Scientist: The target is a Tsi6 domain-containing protein: MNKKETLCEAIAINEERLKLTPDFEIYHSIARQLNYLLAIVDGKEKDESKLDKIILGHFAVREFEESDPELSQILKKCQNIAFDLELES

The starting binder is a nanobody, numbered sequentially along its chain: ELQLVESGGGLVQAGGSLTVSCAASGDIKRINIMGWSRQAPGKERELVAEILGGDLILYADTVKGRFTISRDNAKNTLYLQMNSLKPEDTAMYYCAALRVRGIGYYDHWGQGTQVTVSG

This is the structural model for those sequences.
């Protein structure tokens, strides 16, 4: 999958979790970070200064690896996208 | 190199308050997450509070409503204000940081500051 497809899939999965548990702050943080990455990929966001502050991999490992493997795995892919975008800049 | 130095620990009576501080120096612009953990004798180290990305704050359930984490970016100092202290809060309190590109677990730790609640 390309970067955009991966980010869109992660957003969809996270939105499903948000619907079930709308007060969980970690899902809101994930949504903000994924939307930022998507905006970079789409050329709509020019400020790349937050790329090194992406913590999707942290959540994937510490919060979800056992409880939500689907979300954990896609968040790891999205963290790698953030790393790749840093290298391209 | 990134260095973390805790201070402000001590002896306090149950129901009292105490603030511990963590001064960060060195490669501080590479910090992604900062937080406080604690370890009581014979127990595993447990997370107390974290600041993630500068705007998300998470607390352990056992300290919610009593402890407040904050950061002064001008001084590069992390604080933990502890109110309504209980004997079970007695522990060595550690400041920790995860640098950018780190995943999962804190990779920098201070030496700790002892908090003892009597009483």
């Amino acid at each position: 999958m390309n970067k955009k497809e991966t980010l869109c899939e992660a957003i969809a999965i996270n939105e499903e979790r948000l619907k079930l548990t709308p007060d969980f702050e970690i899902y809101h943080s994930i949504a903000r970070q994924l939307n930022y990455l998507l905006a970079i990929v789409d050329g709509k966001e020019k400020d790349e200064s937050k790329l090194d502050k992406i913590i999707l991999g942290h959540f994937a490992v510490r919060e979800f690896e056992e409880s939500d493997p689907e979300l954990s795995q896609i968040l790891k892919k999205c963290q790698n996208i953030a790393f790749d975008l840093e290298l391209e800049s | 190199e990134l260095q973390l130095v805790e201070s402000g620990g001590g002896l306090v009576q149950a129901g009292g308050s105490l603030t511990v501080s963590c001064a960060a120096s060195g490669d501080i612009k590479r910090i992604n997450i900062m937080g406080w953990s604690r370890q009581a004798p014979g127990k595993e180290r447990e997370l107390v509070a974290e600041i993630l990305g500068g705007d998300l704050i998470l607390y352990a359930d056992t300290v919610k409503g009593r402890f407040t984490i904050s950061r002064d970016n001008a001084k590069n100092t992390l604080y933990l204000q502890m109110n309504s202290l209980k004997p079970e809060d007695t522990a060595m309190y550690y400041c920790a940081a995860l640098r950018v590109r780190g995943i999962g677990y804190y990779d920098h730790w201070g030496q700790g500051t002892q908090v003892t609640v009597s009483g």

Colleague: Every structure and effect on binding here is computed rather than measured.

Scientist: How would binding shift if the binder took on Arg30Gln/Asn32Gly/Arg101Tyr/Tyr106Phe?

Colleague: It would likely weaken, so the start remains the baseline. Binder Arg101 lay against target Phe83 and formed a salt bridge with Glu86, which tyrosine cannot do, and glycine removes the side chain beside target Lys53. Those losses may matter, but the new complex is too uncertain to tell.

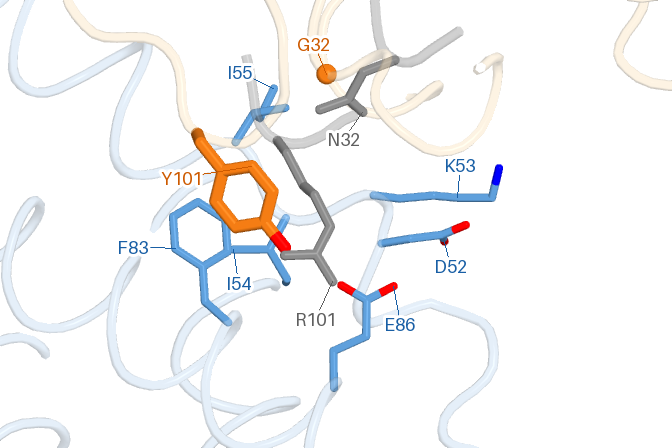
Arg101Tyr and Asn32Gly, with old side chains gray, new ones orange, and target residues including Lys53, Phe83 and Glu86 blue. Here and below, any dashes link polar atoms that lie close in one sampled model; some don't hold up in repeat predictions, and the text doesn't count them.

Scientist: Does Leu56Lys/Leu98Glu/Arg101Lys/Tyr106Gln reduce the binder's hold?

Colleague: Yes, the predicted hold is reduced. The leucines sat against target Glu25 and at the edge of His58. Charges may suit those places less well, though no reliable placement emerges to confirm it.

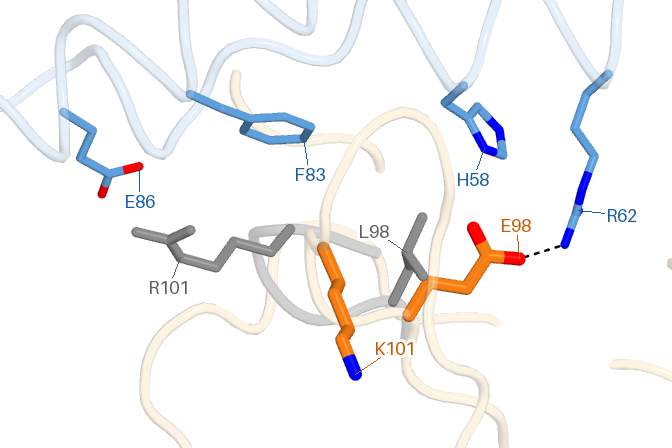
Arg101Lys and Leu98Glu with target His58, Arg62, Phe83 and Glu86.

Scientist: Could Ile33Val/Gly54Glu/Arg101Ile weaken the interaction?

Colleague: Unlikely; it should strengthen it greatly, and this becomes the baseline. Ile101 gives up the bridge to target Glu86 but rests on Gly57, Gln79 and Phe83, a patch that may prefer a nonpolar partner. Val33 still meets target Ile55 and His58, while Glu54 grazes target Lys50 and Lys53. Some packing is lost elsewhere, but binder Arg30 takes over the Glu86 bridge, Asp55 pairs with target Arg32, and Asn32 hydrogen-bonds to the backbone of target Asp52. No single replacement can claim the gain.

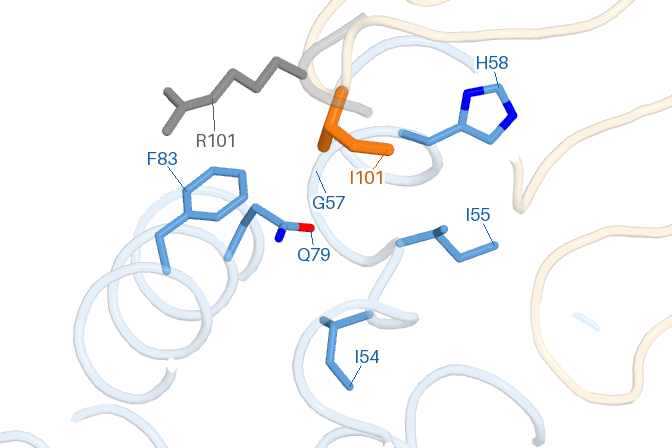
Arg101Ile with target Gly57, Gln79 and Phe83, the old binder laid onto the new pose.

Scientist: Suppose Asn32Leu/Leu52Val/Asp55Ile/Gly104Asn were present. Would this be a poorer binder?

Colleague: Yes, a far poorer one is predicted, with no dependable binding geometry. Isoleucine cannot form the salt bridge to target Arg32, and leucine's side chain cannot hydrogen-bond to target Asp52, which may explain part of it.

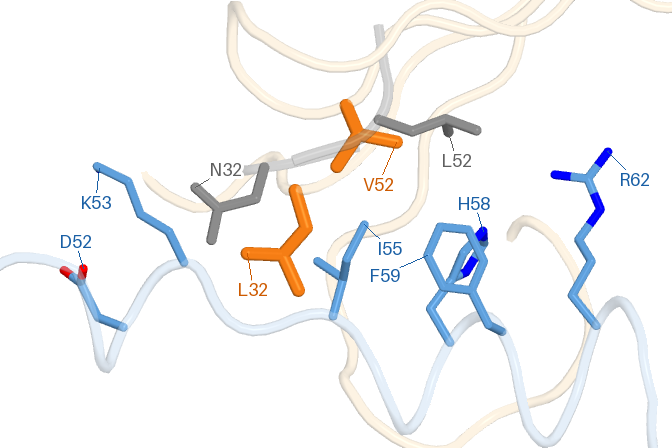
Leu52Val and Asn32Leu with target Asp52, Lys53 and Phe59.

Scientist: If the binder carried Asn32Gln/Val33Ser/Glu50Tyr, would binding get stronger?

Colleague: No, it would likely weaken sharply. The placement is uncertain, but tyrosine lacks the charge that paired Glu50 with target Arg62, and serine offers target Ile55 less nonpolar surface than valine.

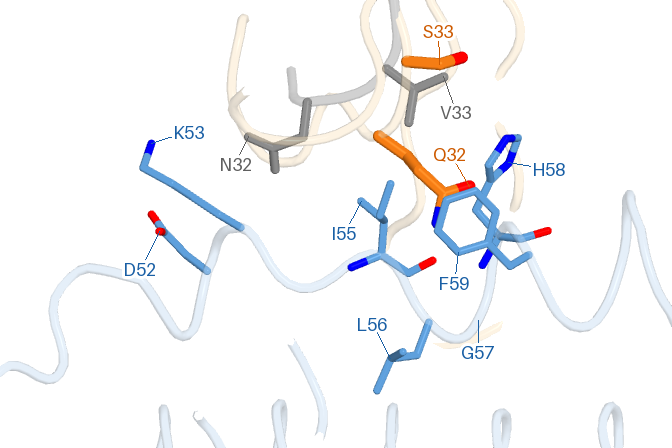
Asn32Gln and Val33Ser laid onto the baseline pose, with target Asp52, Ile55 and His58.

Scientist: How would binding shift with Glu50Tyr/Gly53Trp/Leu98Ser?

Colleague: It would probably fall steeply. Again the bridge to target Arg62 is impossible, and the leucine against target His58 is gone. Tryptophan might also crowd target Ile55, though there is no trustworthy structure to check.

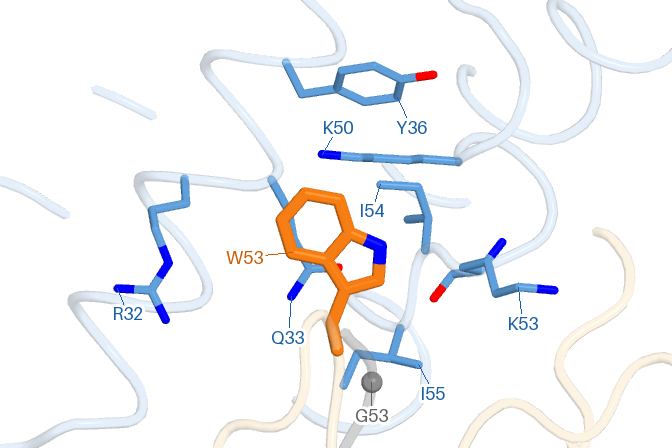
Gly53Trp with target Lys53, Ile54 and Ile55.

Scientist: Does Leu58Ile/Ile101Arg/Gly104Glu loosen the hold?

Colleague: Yes, the modelled hold is much looser. Ile58 still meets target Ile26, and Glu104 makes a backbone hydrogen bond to target His58. Arg101, however, only brushes target Phe83, whereas isoleucine covered Gly57, Gln79 and Phe83. Uncovering that patch plausibly contributes.

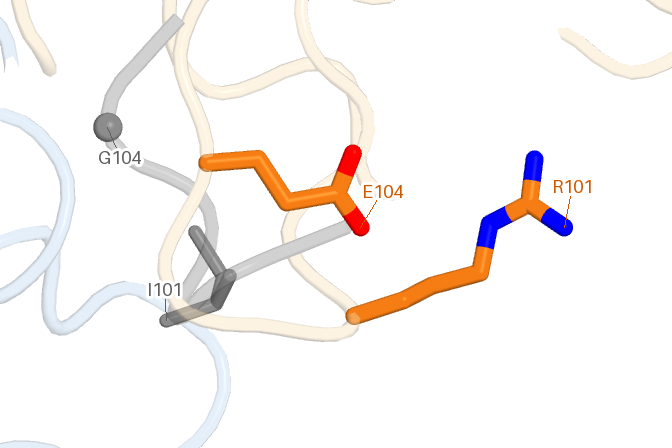
Ile101Arg and Gly104Glu, the old binder laid onto the new pose.

Scientist: Could Asp55Gly/Leu58Ile/Gly104Arg weaken the interaction?

Colleague: Yes, it likely weakens it greatly. Gly55 loses the bridge to target Arg32, and Arg104 only skims target His58, which binder Val33 no longer lies against. New contacts, including a hydrogen bond from Glu54 to target Ser29, apparently cannot compensate.

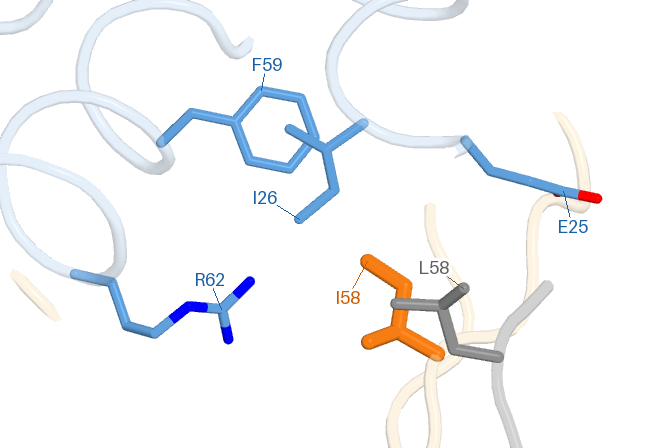
Leu58Ile with target Glu25, Ile26, Phe59 and Arg62.

Scientist: Suppose Glu54Asp/Asp55Gly/Leu56Thr/Gly104Ser were present. Would the binder be poorer?

Colleague: Yes, much poorer in the prediction, and it cannot be placed reliably. Target Arg32 loses its acidic partner, and the smaller threonine may cover target Glu25 and Ile26 less well than leucine did.

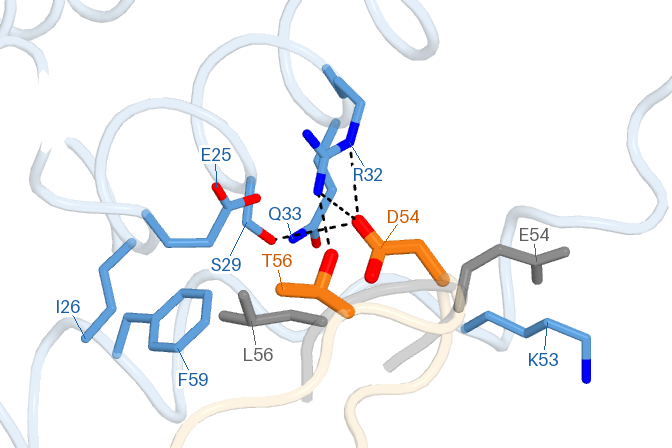
Leu56Thr and Glu54Asp with target Glu25, Ile26, Arg32 and Lys53.

Scientist: If it carried Val33Asn/Glu50Gln/Glu54Trp/Tyr106Asp, would binding get stronger?

Colleague: No, it should weaken markedly. The binder shifts, with Trp54 spreading over target Gln33, Tyr36 and the Lys50 region, and Asn33 hydrogen-bonding to target His58. But valine's packing is lost, Leu58 leaves target Ile26, and neutral Gln50 releases target Arg62, although binder Asp107 picks it up. Added contacts need not mean a better design.

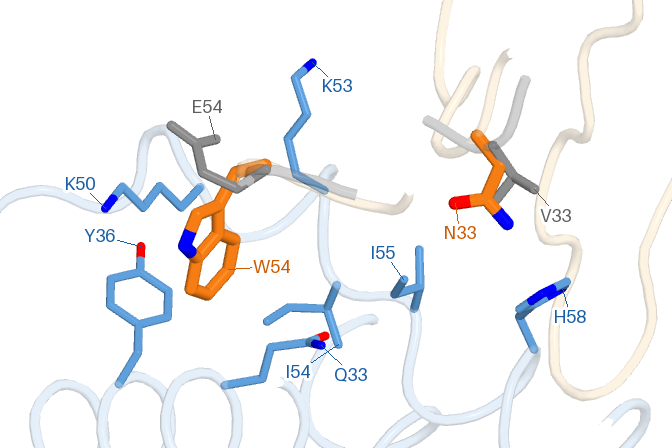
Glu54Trp and Val33Asn with target Gln33, Tyr36, Lys53 and His58.

Scientist: How would binding respond to Gly53Asn/Leu58Ile/Gly104Gln?

Colleague: It would likely weaken a great deal. Asn53 gains a hydrogen bond to the backbone of target Lys53, and Ile58 stays on target Ile26, but binder Asp55 loses target Arg32. Replacing a nearby glycine may reshape its loop.

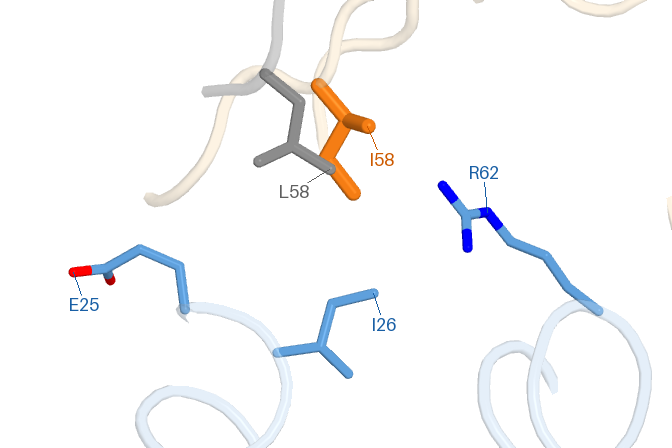
Leu58Ile with target Glu25, Ile26 and Arg62.

Scientist: Does Leu98Phe/Val100Tyr/Gly102Arg/Tyr106Trp reduce the hold?

Colleague: No, the predicted hold becomes firmer, making this the baseline. The binder repositions, and Tyr100 covers target Gly57, Val61, Gln79 and Phe83, where valine had no lasting contact. Arg102, replacing a marginal glycine contact, lies on target Phe83 and pairs with Asp84. Phe98 reaches target Arg62 as well as His58, and binder Tyr105 hydrogen-bonds to that histidine. Trp106 makes no stable contact. Larger side chains seem to fit this helical surface, though their contributions cannot be separated.

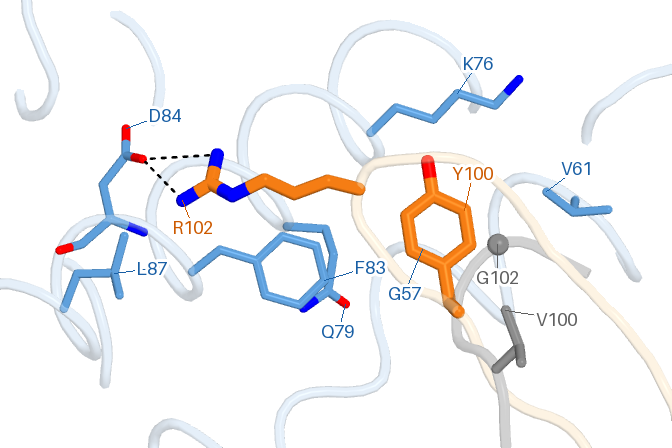
Val100Tyr and Gly102Arg with target Gly57, Val61, Gln79, Phe83 and Asp84.

Scientist: Could Val33Gln/Gly53Asn/Glu54Lys/Phe98Pro weaken the interaction?

Colleague: Yes, probably severely. Gln33 and Asn53 add hydrogen bonds, but Pro98 hardly reaches target His58 and Arg62, and Lys54 leaves target Lys53, perhaps repelled. The bridge to target Arg32 also disappears.

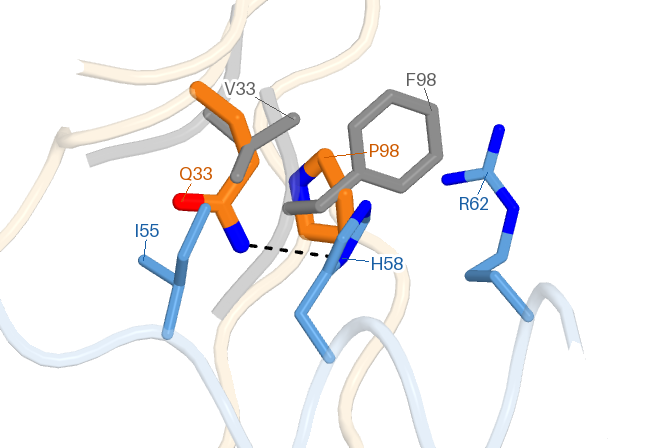
Val33Gln and Phe98Pro with target Ile55, His58 and Arg62.

Scientist: Suppose Glu50Pro/Asp55Phe/Ile57Tyr/Ile101Asp were present. Would it bind more poorly?

Colleague: Yes, it is expected to bind far more poorly. Phe55 settles against target Gln33, Lys50, Lys53 and Ile54, but the salt bridges to target Arg32 and Arg62 both go. Packing seems a poor substitute for those charge pairs.

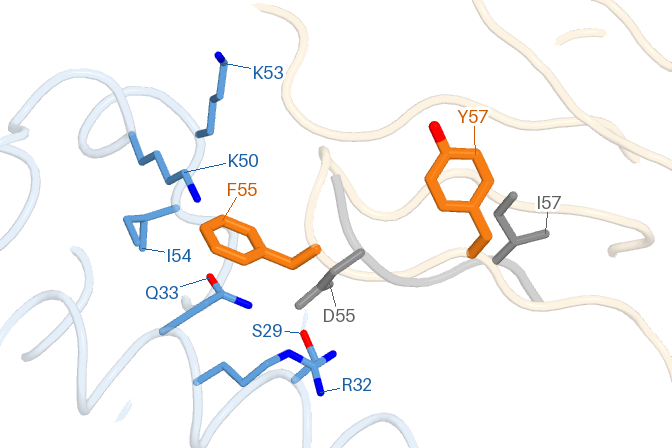
Asp55Phe and Ile57Tyr with target Arg32, Gln33, Lys50 and Lys53.

Scientist: If it carried Arg30Tyr/Val33His/Leu56Tyr, would binding strengthen?

Colleague: No, it would likely weaken sharply. Tyr30 cannot keep the bridge to target Glu86, and rings may be too bulky where Val33 met target Ile55 and Leu56 met target Ile26. With no convincing placement, that remains conjecture.

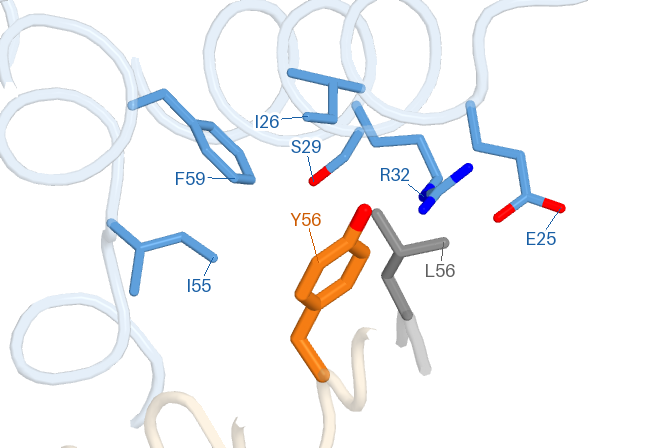
Leu56Tyr with target Glu25, Ile26 and Ser29.

Scientist: How would binding shift with Val33Tyr/Leu52Tyr/Arg102Leu?

Colleague: It would probably drop greatly. Tyr52 adds packing and a hydrogen bond to target Glu63, but Tyr33 loses target Ile55, and Leu102 keeps target Phe83 without the Asp84 bridge. Binder Tyr105 also leaves target His58 and Arg62, possibly displaced by the new rings.

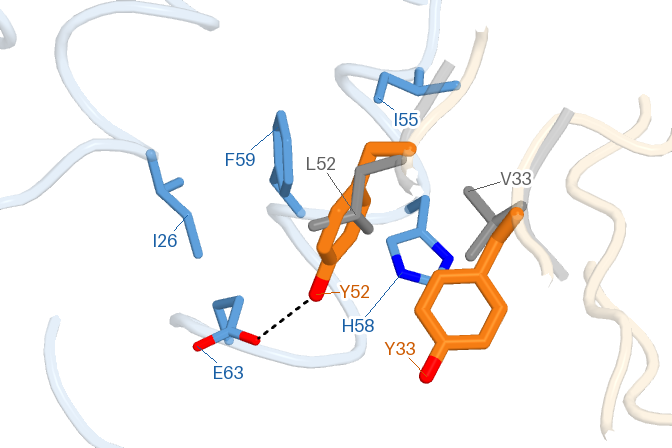
Leu52Tyr and Val33Tyr with target Ile55, His58, Phe59 and Glu63.

Scientist: Does Gly53Arg/Leu58Ile/Tyr100Asn reduce the hold?

Colleague: Yes, the computed hold is much reduced. Asn100 keeps target Gly57 and Gln79 but misses Val61 and Phe83. Arg53 gains contacts while bringing positive charge close to target Lys50. Lost nonpolar coverage and repulsion could both contribute.

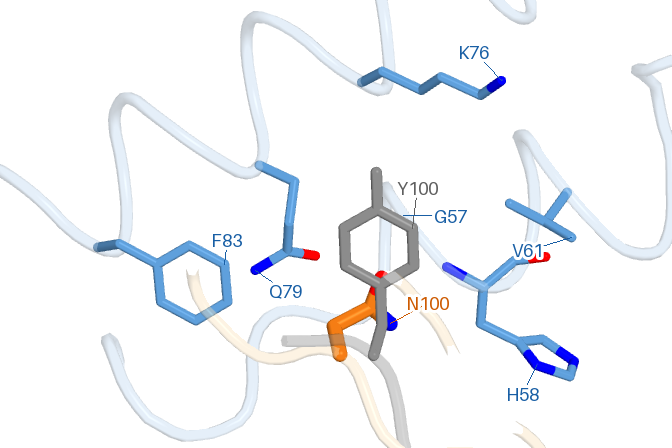
Tyr100Asn with target Gly57, Val61, Gln79 and Phe83.

Scientist: Could Glu50Ile/Glu54Lys/Asp55Arg/Tyr105Phe weaken the interaction?

Colleague: Yes, it likely weakens it drastically. No credible complex emerges, but the acids facing target Arg62, Lys53 and Arg32 become neutral or positive, presumably spoiling the charge match. Phe105 also lacks tyrosine's hydroxyl, a possible partner for target His58.

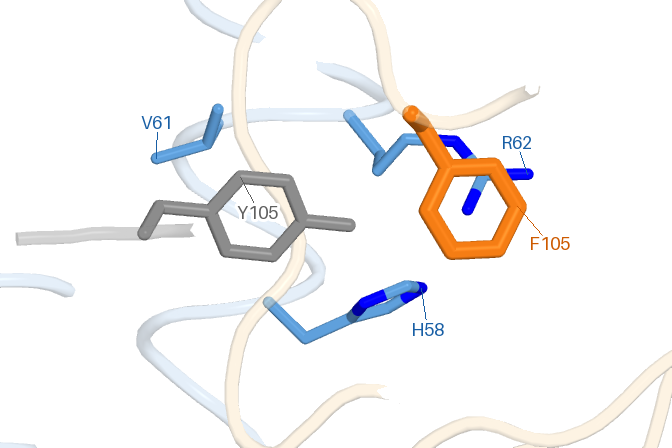
Tyr105Phe laid onto the baseline pose, with target His58, Val61 and Arg62.

Scientist: Which design is best overall?

Colleague: The one combining Ile33Val/Gly54Glu/Arg101Ile with Leu98Phe/Val100Tyr/Gly102Arg/Tyr106Trp, predicted to bind far better than the start: ELQLVESGGGLVQAGGSLTVSCAASGDIKRINVMGWSRQAPGKERELVAEILGEDLILYADTVKGRFTISRDNAKNTLYLQMNSLKPEDTAMYYCAAFRYIRIGYWDHWGQGTQVTVSG

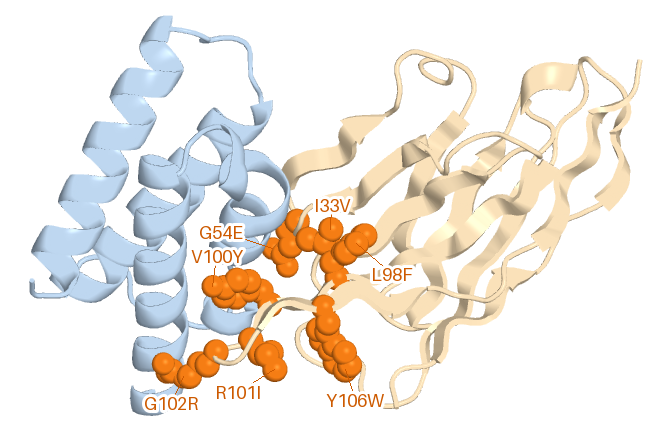
The final complex, target pale blue and binder pale orange, with side chains that differ from the start as orange spheres.

Scientist: What does this target want from a binder?

Colleague: The predictions favor matched charges: binder Glu50 and Asp55 facing target Arg62 and Arg32, and binder Arg30 and Arg102 facing target Glu86 and Asp84. They favor aromatic rings at binder positions 98, 100 and 105, covering target His58, Val61, Arg62 and Phe83. Modest aliphatic side chains suit binder position 33, against target Ile55, and positions 52, 56 and 58, against target Phe59 and Ile26, while binder Asn32 supplies a hydrogen bond to the target backbone.

They disfavor designs that remove those acids, put polar or bulky residues at binder position 33, or replace binder Gly53, Gly104 or Leu58. Since the replacements always came in groups, these are patterns, with no single one shown to be responsible.